# Fitting a nanobody to a CheX-like protein

The target is a chemotaxis phosphatase CheX-like domain-containing protein from Geodermatophilaceae. Its site combines strands rich in valine and threonine with loops that carry several prolines, a phenylalanine and an arginine.

Target sequence: MTTAQTQAQPVSTLLDPATVQSIADEVWPSLVGDGEAFVPVPVAPPAEVVSAWVDIVGPWTGSVVLTCSPATARALTENVLMSRPPAVVDDEDVADALGELANVLGGNIKSVLPGESRLGLPRIGTAPPRGRLDDVCALVGQWRGDFLTITVQGTAPHPSGTEVPQ

The binder is a nanobody, a single antibody domain with three binding loops, CDR1 to CDR3.

Starting sequence: QLQLQESGPGLVKPSETLSLTCTVSGGSTISNPYFWSWIRQPPGKGLEWIGHIFGGIDIAYNPSLKNRVTISVDTSKNQFSLKLSSVTAADTAVYYCARQDVVYPDIDSRGQGTLVTVSS

The two are predicted to dock like this:
């Protein structure tokens, strides 16, 4: 059900970090590599970050954001490109690999949210959507000792009237 | 205006415990989904992350300090605190508390810092 008068529940009532961890437990071995894991033991956030995200549009509307340092993004990409990475990982390679991670994480998170939702195309950059403080579920941790977060955050409802099929 | 204010003794004897409190005011609570961090800068050196609380619940420490550091929270006072035990002269530094967003790269806000000197 999606109407202008229906208040979206905060994502914290729909999803908890343990569920996001369970999703990451399936995704990391499959996409990043056999024996690889997202470890929910936080480390220092880096000075610079890059994000990959997908939008979810439905009864709950928001984004799923994977955030790490640029160096970690390259290392993840080397693992995702797998058995023989290129000698030099370029920005297109990073966008493809992180985009695939965000897409798979987003699809799994969408599937546990109630109602019918759509998943947007993955985006990469330093300016992901800003989330609402009261509408966040985040998994904070590391991969190979490097900072990683998976943040599921509600975004403002679309301000004009033609966005989501009703 | 978000404000973070460090408080605590500026002088600590070797082998004792350094204790600081950060008071958060002006529009944010420590239960908000930010990193609420302790950072230090020894004289003439770069910033060193000591540890943080995420969302008032999830605590993480710098592995090099983890055996000596405790971070705690008092949500009723909107405060989080640092204890660093068994201090030596190497722990002399300016100590800061800070807020950092999980998605955006910059430290969102930090306190003015407080110098703690470890001296006999």
């Amino acid at each position: 059900m999606t109407t202008a008068q229906t208040q979206a529940q905060p994502v914290s009532t729909l999803l908890d970090p343990a569920t996001v961890q369970s999703i990451a437990d399936e995704v990391w071995p499959s996409l990043v590599g056999d024996g690889e894991a997202f470890v929910p033991v936080p480390v220092a956030p880096p000075a610079e970050v890059v994000s990959a995200w997908v939008d979810i549009v439905g009864p709950w509307t928001g984004s799923v954001v994977l955030t790490c340092s640029p160096a970690t993004a390259r290392a993840l990409t080397e693992n995702v490109l797998m058995s023989r990475p290129p000698a030099v990982v370029d920005d297109e390679d990073v966008a493809d690999a992180l985009g695939e991670l965000a897409n798979v994480l987003g699809g799994n998170i969408k599937s546990v949210l109630p109602g019918e939702s759509r998943l947007g195309l993955p985006r990469i950059g330093t300016a992901p959507p800003r989330g609402r403080l009261d509408d966040v579920c985040a998994l904070v941790g590391q991969w190979r000792g490097d900072f990683l977060t998976i943040t599921v955050q509600g975004t403002a409802p679309h301000p004009s009237g033609t966005e989501v099929p009703q | 205006q978000l404000q973070l204010q460090e408080s605590g003794p500026g002088l600590v004897k070797p082998s004792e415990t350094l204790s600081l409190t950060c008071t958060v005011s002006g529009g944010s609570t420590i239960s908000n989904p930010y990193f609420w961090s302790w950072i230090r800068q020894p004289p003439g050196k770069g910033l060193e992350w000591i540890g943080h609380i995420f969302g008032g619940i999830d605590i993480a420490y710098n592995p090099s300090l983890k055996n000596r550091v405790t971070i705690s929270v008092d949500t009723s006072k909107n405060q989080f605190s640092l204890k660093l035990s068994s201090v030596t002269a190497a722990d002399t530094a300016v100590y800061y508390c800070a807020r950092q967003d999980v998605v955006y790269p910059d430290i969102d806000s930090r306190g003015q810092g407080t110098l703690v000197t470890v001296s006999s």

Every structure and outcome here is computed, and none comes from a measurement. Residues are numbered sequentially along each chain, without an antibody numbering scheme. Each mutant is made from and compared with the reference, the best design so far, beginning with the starting sequence.

## CDR3 and CDR2

Q: What does valine in place of Pro105, in CDR3, do to the strength of the complex?

A: It is predicted to strengthen it greatly. Proline rests against target Val49 alone, whereas valine also reaches target Pro45 and Phe147, and the backbone of binder Val103 gains a hydrogen bond to target Thr67. Valine probably fills this hydrophobic patch better while freeing the backbone from proline's ring. This mutant becomes the reference.

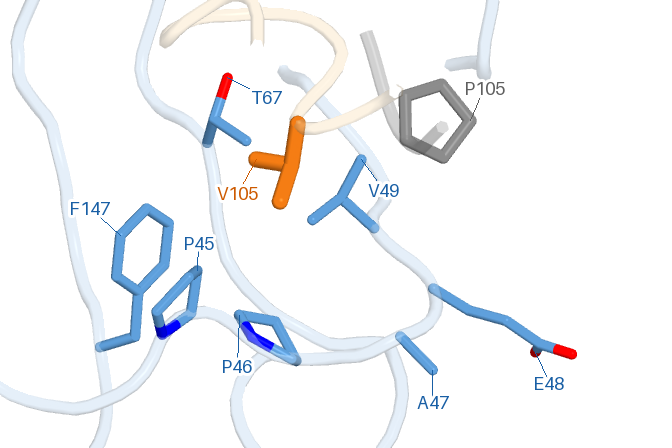
Valine (orange) in place of Pro105 (gray), with target residues in blue, including Pro45, Val49, Thr67 and Phe147. Here and below, any dashes link polar atoms that lie close in one sampled model; only those that persist from model to model count as bonds in the text.

Q: Can you say what threonines in place of Ile59 and Tyr104, glycine in place of Val105 and glutamate in place of Asp106 together do to the interaction?

A: They loosen the modelled interaction sharply. In CDR3, Thr104 keeps only the packing against target Pro128, and Gly105 merely grazes the hydrophobic patch. Binder positions 59 and 106 lose faint contacts, and binder Val102 loses its backbone hydrogen bond to target Thr149. A new salt bridge from binder Asp101 to target Arg130 apparently cannot compensate.

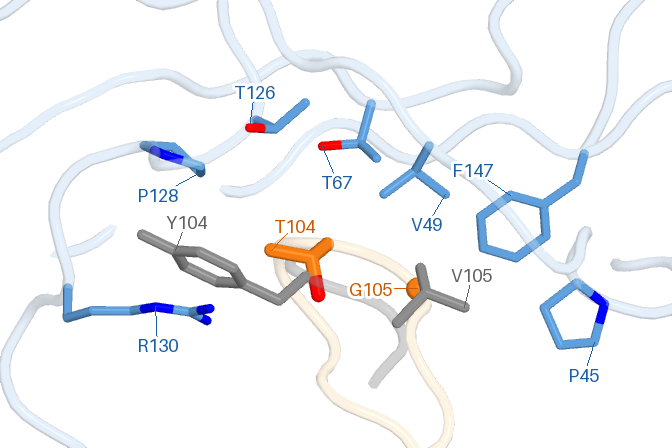
Threonine in place of Tyr104 and glycine in place of Val105, near target Pro45, Val49, Pro128 and Phe147.

Q: What is the predicted effect on binding of methionine in place of Phe54, in CDR2?

A: Negative. The ring covers target Ala138 and Val140, while methionine reaches only Val140, and the hydrogen bond from binder Val102 to target Thr149 disappears. A flat ring may suit this strand surface better than a flexible chain.

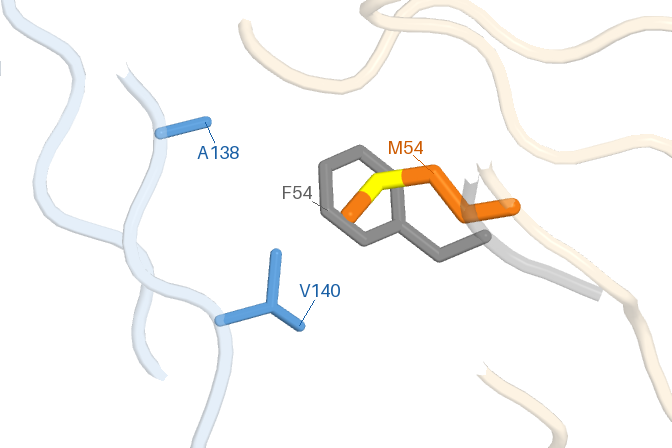
Methionine in place of Phe54, beside target Ala138 and Val140.

Q: Should you expect aspartate in place of Tyr104, in CDR3, to leave binding intact or change it?

A: Expect a change for the worse. Tyrosine lies against target Ala127, Pro128 and Arg130 and hydrogen-bonds to the backbone of that proline. Aspartate only brushes target Val49 and Arg130, so its charge may be partly shielded from water without a salt bridge in return.

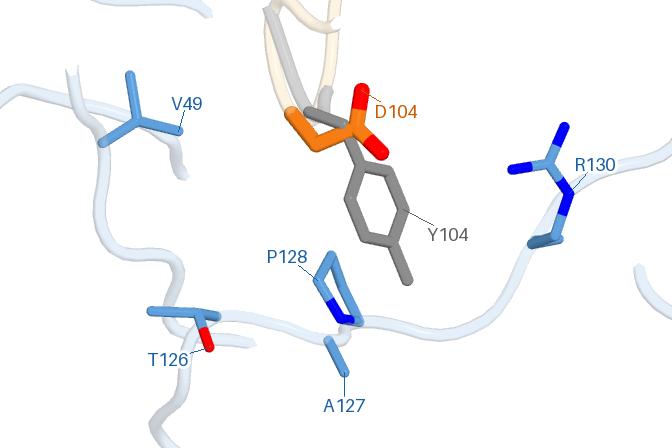
Aspartate in place of Tyr104, near target Val49, Pro128 and Arg130.

Q: What does serine in place of Tyr104 do to the strength of the complex?

A: Nothing notable, by prediction. Serine gives up tyrosine's packing and hydrogen bond and just skims target Val49. The contacts do not explain why this costs so little. The reference keeps tyrosine.

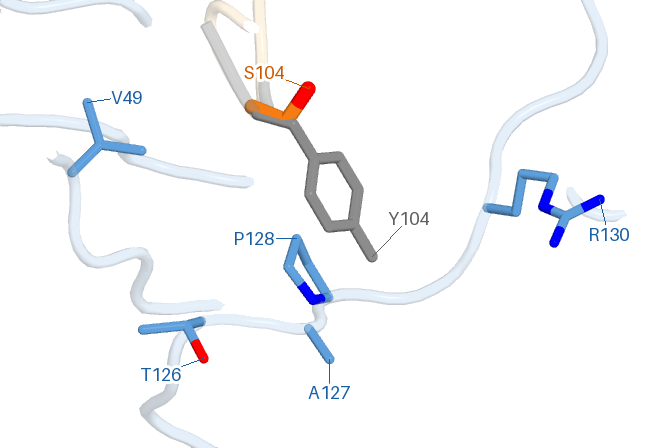
Serine in place of Tyr104, near target Val49, Ala127 and Pro128.

## Across the three binding loops

Q: What happens to the interaction with tryptophan in place of Tyr34, aspartate in place of Phe35, valine in place of Ala60 and phenylalanine in place of Asp101?

A: It is predicted to loosen greatly. In the reference, Tyr34 meets target Leu133, Phe35 meets target Val140 and Phe147, and Ala60 meets target Pro42 and Val43, while Asp101 has no lasting partner. The mutant cannot be placed reliably on the target, so its contacts are unknown. A charge facing hydrophobic residues is a plausible problem, but no single mutation can be blamed.

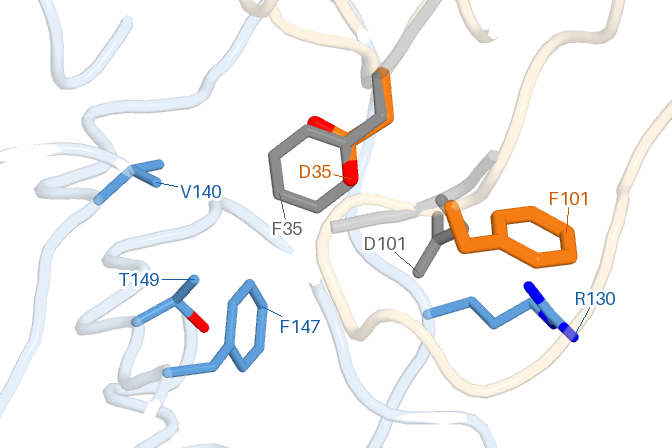
Aspartate in place of Phe35 and phenylalanine in place of Asp101, overlaid on the reference pose near target Arg130, Val140, Phe147 and Thr149.

Q: What is the computed effect on binding of tyrosine in place of Phe54?

A: Neutral. Tyrosine keeps target Val140 and loses Ala138, just as methionine does. That suggests the aromatic ring matters more than the contact with target Ala138. Phenylalanine stays in the reference.

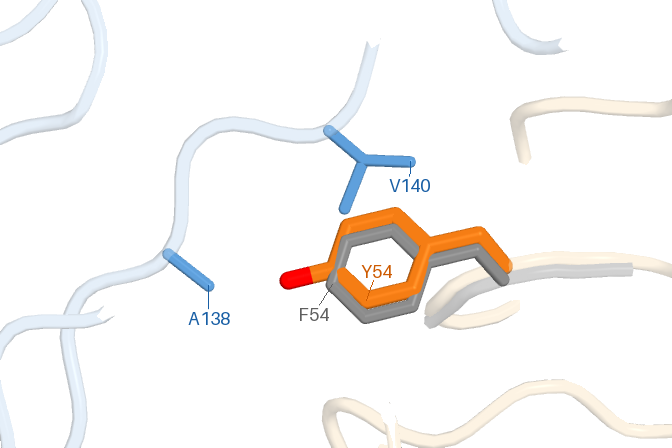
Tyrosine in place of Phe54, beside target Ala138 and Val140.

Q: Should you expect proline in place of Val102, in CDR3, to preserve binding or change it?

A: Expect binding to stay intact. Both residues hydrogen-bond to target Thr149 through the backbone, so the loop seems to accommodate proline's ring here. The reference retains valine.

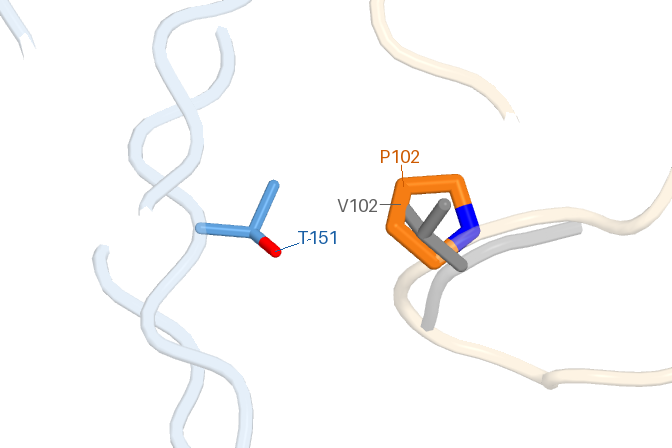
Proline in place of Val102, beside target Thr151.

Q: What does threonine in place of Tyr104, on its own, do to the strength of the complex?

A: The predicted strength hardly moves. Like serine, threonine lets go of the target loop around Pro128 and only grazes target Val49. Both are uncharged and share tyrosine's hydroxyl group, though neither shows a hydrogen bond to the target. The reference is unchanged.

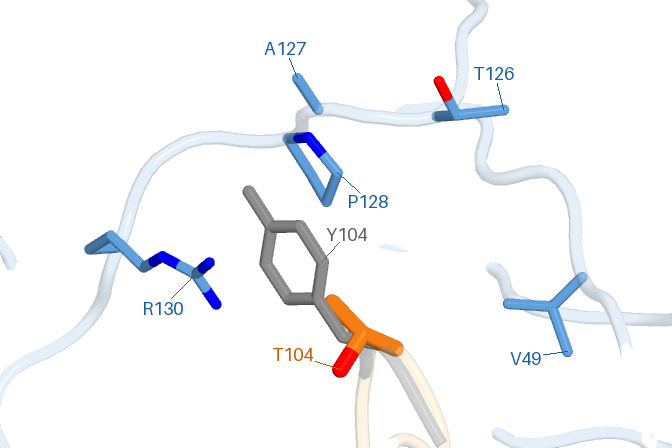
Threonine in place of Tyr104, near target Val49, Pro128 and Arg130.

Q: Can you say what glycine in place of Val105, on its own, does to the interaction?

A: It loosens the modelled interaction greatly. Packing against target Pro45, Val49 and Phe147 dwindles to a light touch on Val49, and binder Val102 loses its hydrogen bond to target Thr149. Glycine probably leaves the patch unfilled and the loop more mobile. This could account for much of the loss in the earlier combination containing Gly105.

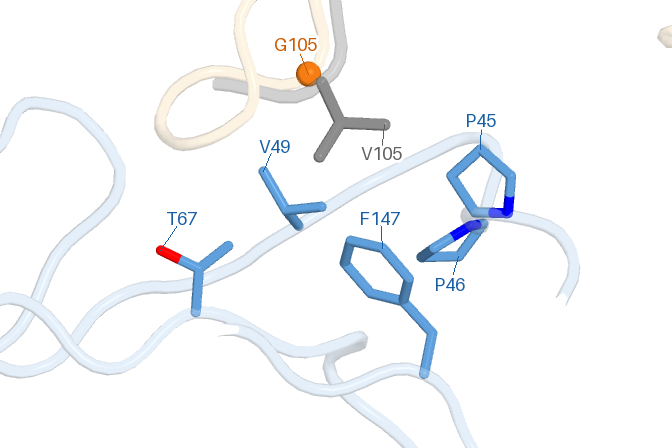
Glycine in place of Val105, near target Pro45, Val49 and Phe147.

## The aromatic side chains

Q: What is the predicted effect on binding of phenylalanine in place of Tyr34, in CDR1?

A: Positive. Either ring sits against target Leu133, so the contacts alone offer no explanation. Removing the hydroxyl may make the ring easier to bury beside a nonpolar leucine. This mutant, carrying Phe34 and Val105, becomes the reference.

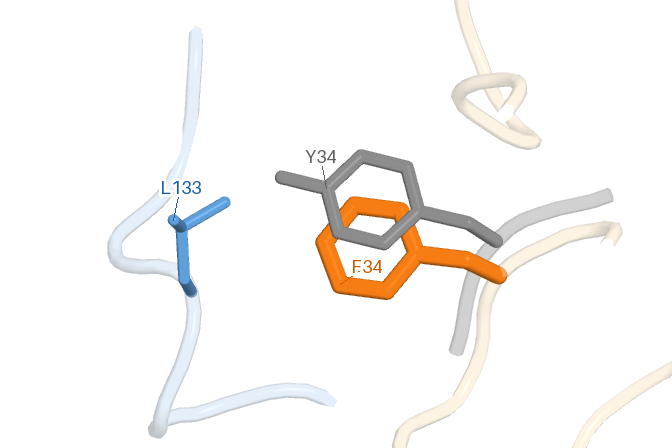
Phenylalanine in place of Tyr34, beside target Leu133.

Q: Should you expect glycine in place of Tyr104 to leave binding intact or change it?

A: Expect it to worsen. Tyrosine's contacts with target Ala127, Pro128 and Arg130 give way to a faint one with target Val49. Serine and threonine tolerate the same loss, so glycine's extra backbone flexibility may be the difference.

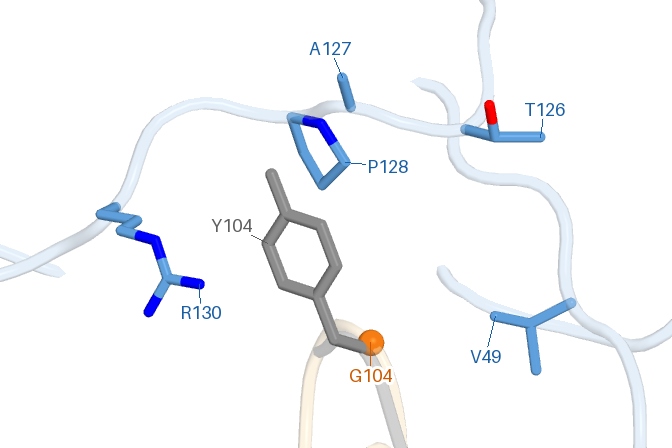
Glycine in place of Tyr104, near target Val49, Ala127, Pro128 and Arg130.

Q: What does valine in place of Tyr104 do to the strength of the complex?

A: It weakens the computed complex. Valine still leans on target Pro128 but loses the hydrogen bond and the other packing. Threonine has a similar shape and is tolerated, which hints that this position prefers an uncharged polar group, although that comparison uses the earlier reference.

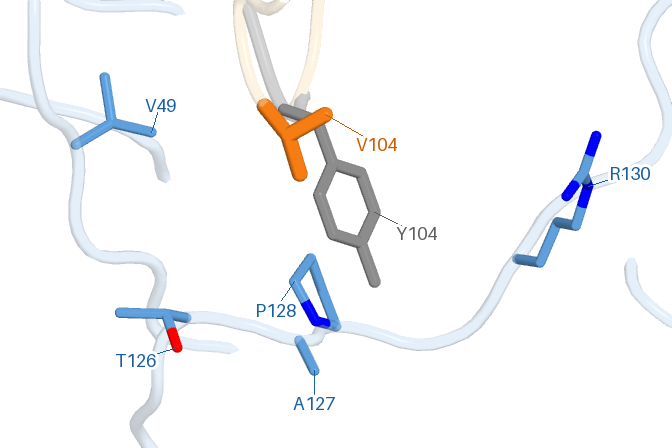
Valine in place of Tyr104, near target Ala127, Pro128 and Arg130.

Q: With Phe34 now in the binder, what does methionine in place of Phe54 do to the interaction?

A: It is predicted to loosen it greatly. Methionine again holds target Val140 without Ala138, and binder Val102 again loses its hydrogen bond to target Thr149. Tyrosine at position 54 preserves that bond, so a ring here may also help seat CDR3.

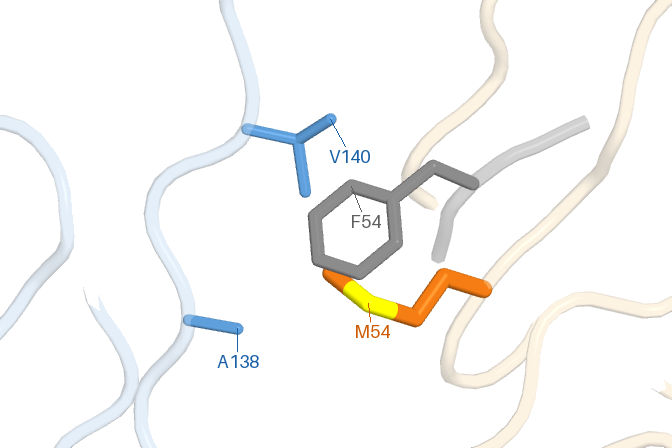
Methionine in place of Phe54, with target Ala138 and Val140.

Q: What is the modelled effect on binding of asparagine in place of Phe35, in CDR1?

A: Negative. Phenylalanine nestles against target Val140 and Phe147, whereas asparagine only skims target Pro45. Binder Asp58 now packs against target Pro42, and binder Val102 against target Val140, but these contacts seem a poor exchange for a large ring on a hydrophobic surface.

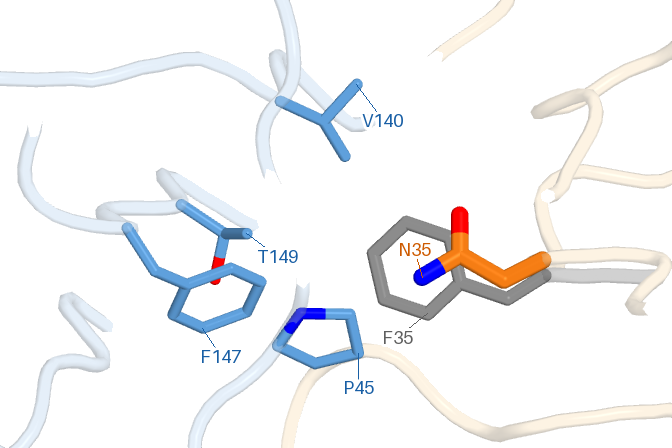
Asparagine in place of Phe35, near target Pro45, Val140 and Phe147.

## Around the target loop from Pro42 to Val49

Q: Should you expect binding to hold or change with serine in place of Thr29, threonines in place of Ser31 and Ile59, and alanine in place of Asp58?

A: Expect a change for the better. In CDR2, Ala58 settles against target Pro42, which aspartate only brushes, while position 59 keeps its marginal contact with that proline. CDR1 positions 29 and 31 make no stable contact before or after. Trading a charge for a methyl group beside proline is a plausible benefit, but no mutant isolates it. All four mutations enter the reference.

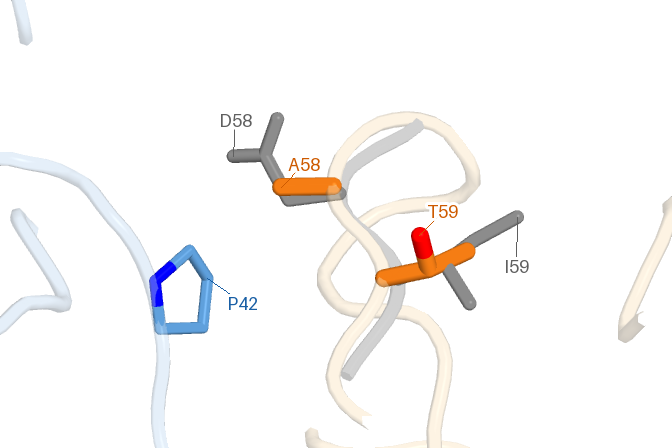
Alanine in place of Asp58 and threonine in place of Ile59, beside target Pro42.

Q: What does proline in place of Val105 do to the strength of this complex?

A: It is predicted to weaken it greatly. Proline loses valine's hold on target Pro45, Val49 and Phe147, and the nanobody shifts. Binder Phe35 gains target Pro45, but binder Phe54 and Ala60 lose target Ala138 and Val43 respectively, and the hydrogen bond from binder Val103 to target Thr67 breaks. Val105 appears to anchor the whole pose, and it stays.

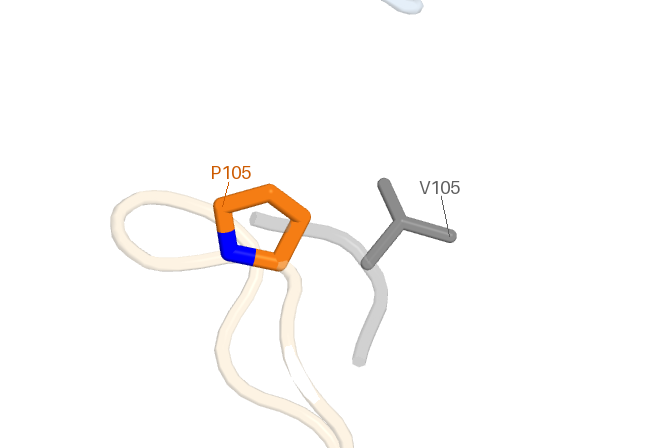
Proline in place of Val105, with the reference binder overlaid on the new pose.

## The whole interface

The best design carries Ser29, Thr31, Phe34, Ala58, Thr59 and Val105. It is predicted to bind far better than the starting nanobody, and its interface is modelled with confidence.

Final sequence: QLQLQESGPGLVKPSETLSLTCTVSGGSSITNPFFWSWIRQPPGKGLEWIGHIFGGIATAYNPSLKNRVTISVDTSKNQFSLKLSSVTAADTAVYYCARQDVVYVDIDSRGQGTLVTVSS

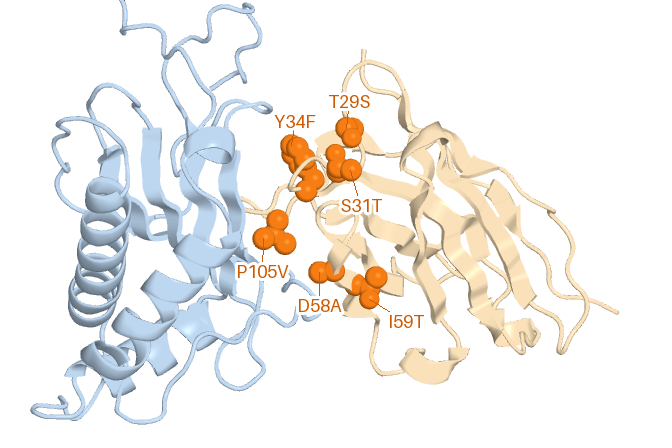
The final complex, with the target pale blue, the binder pale orange and side chains that differ from the start as orange spheres.

The predictions favor a binder that covers this target's hydrophobic patches. The clearest preference is for valine at binder position 105, against target Pro45, Val49 and Phe147. Aromatic rings are favored too: phenylalanine at 35 against target Val140 and Phe147, phenylalanine or tyrosine at 54 over target Val140, and phenylalanine at 34 beside target Leu133. Alanines at binder positions 58 and 60 fit against target Pro42, though neither is tested alone.

CDR3 adds backbone hydrogen bonds from positions 102 and 103 to target Thr149 and Thr67, and a salt bridge from Asp106 to target Arg130. Binder position 104 accepts tyrosine, serine or threonine, so a side chain with extensive contacts can still be replaceable.

In the binder, the predictions argue against proline or glycine at 105, methionine at 54, asparagine at 35, and aspartate, glycine or valine at 104.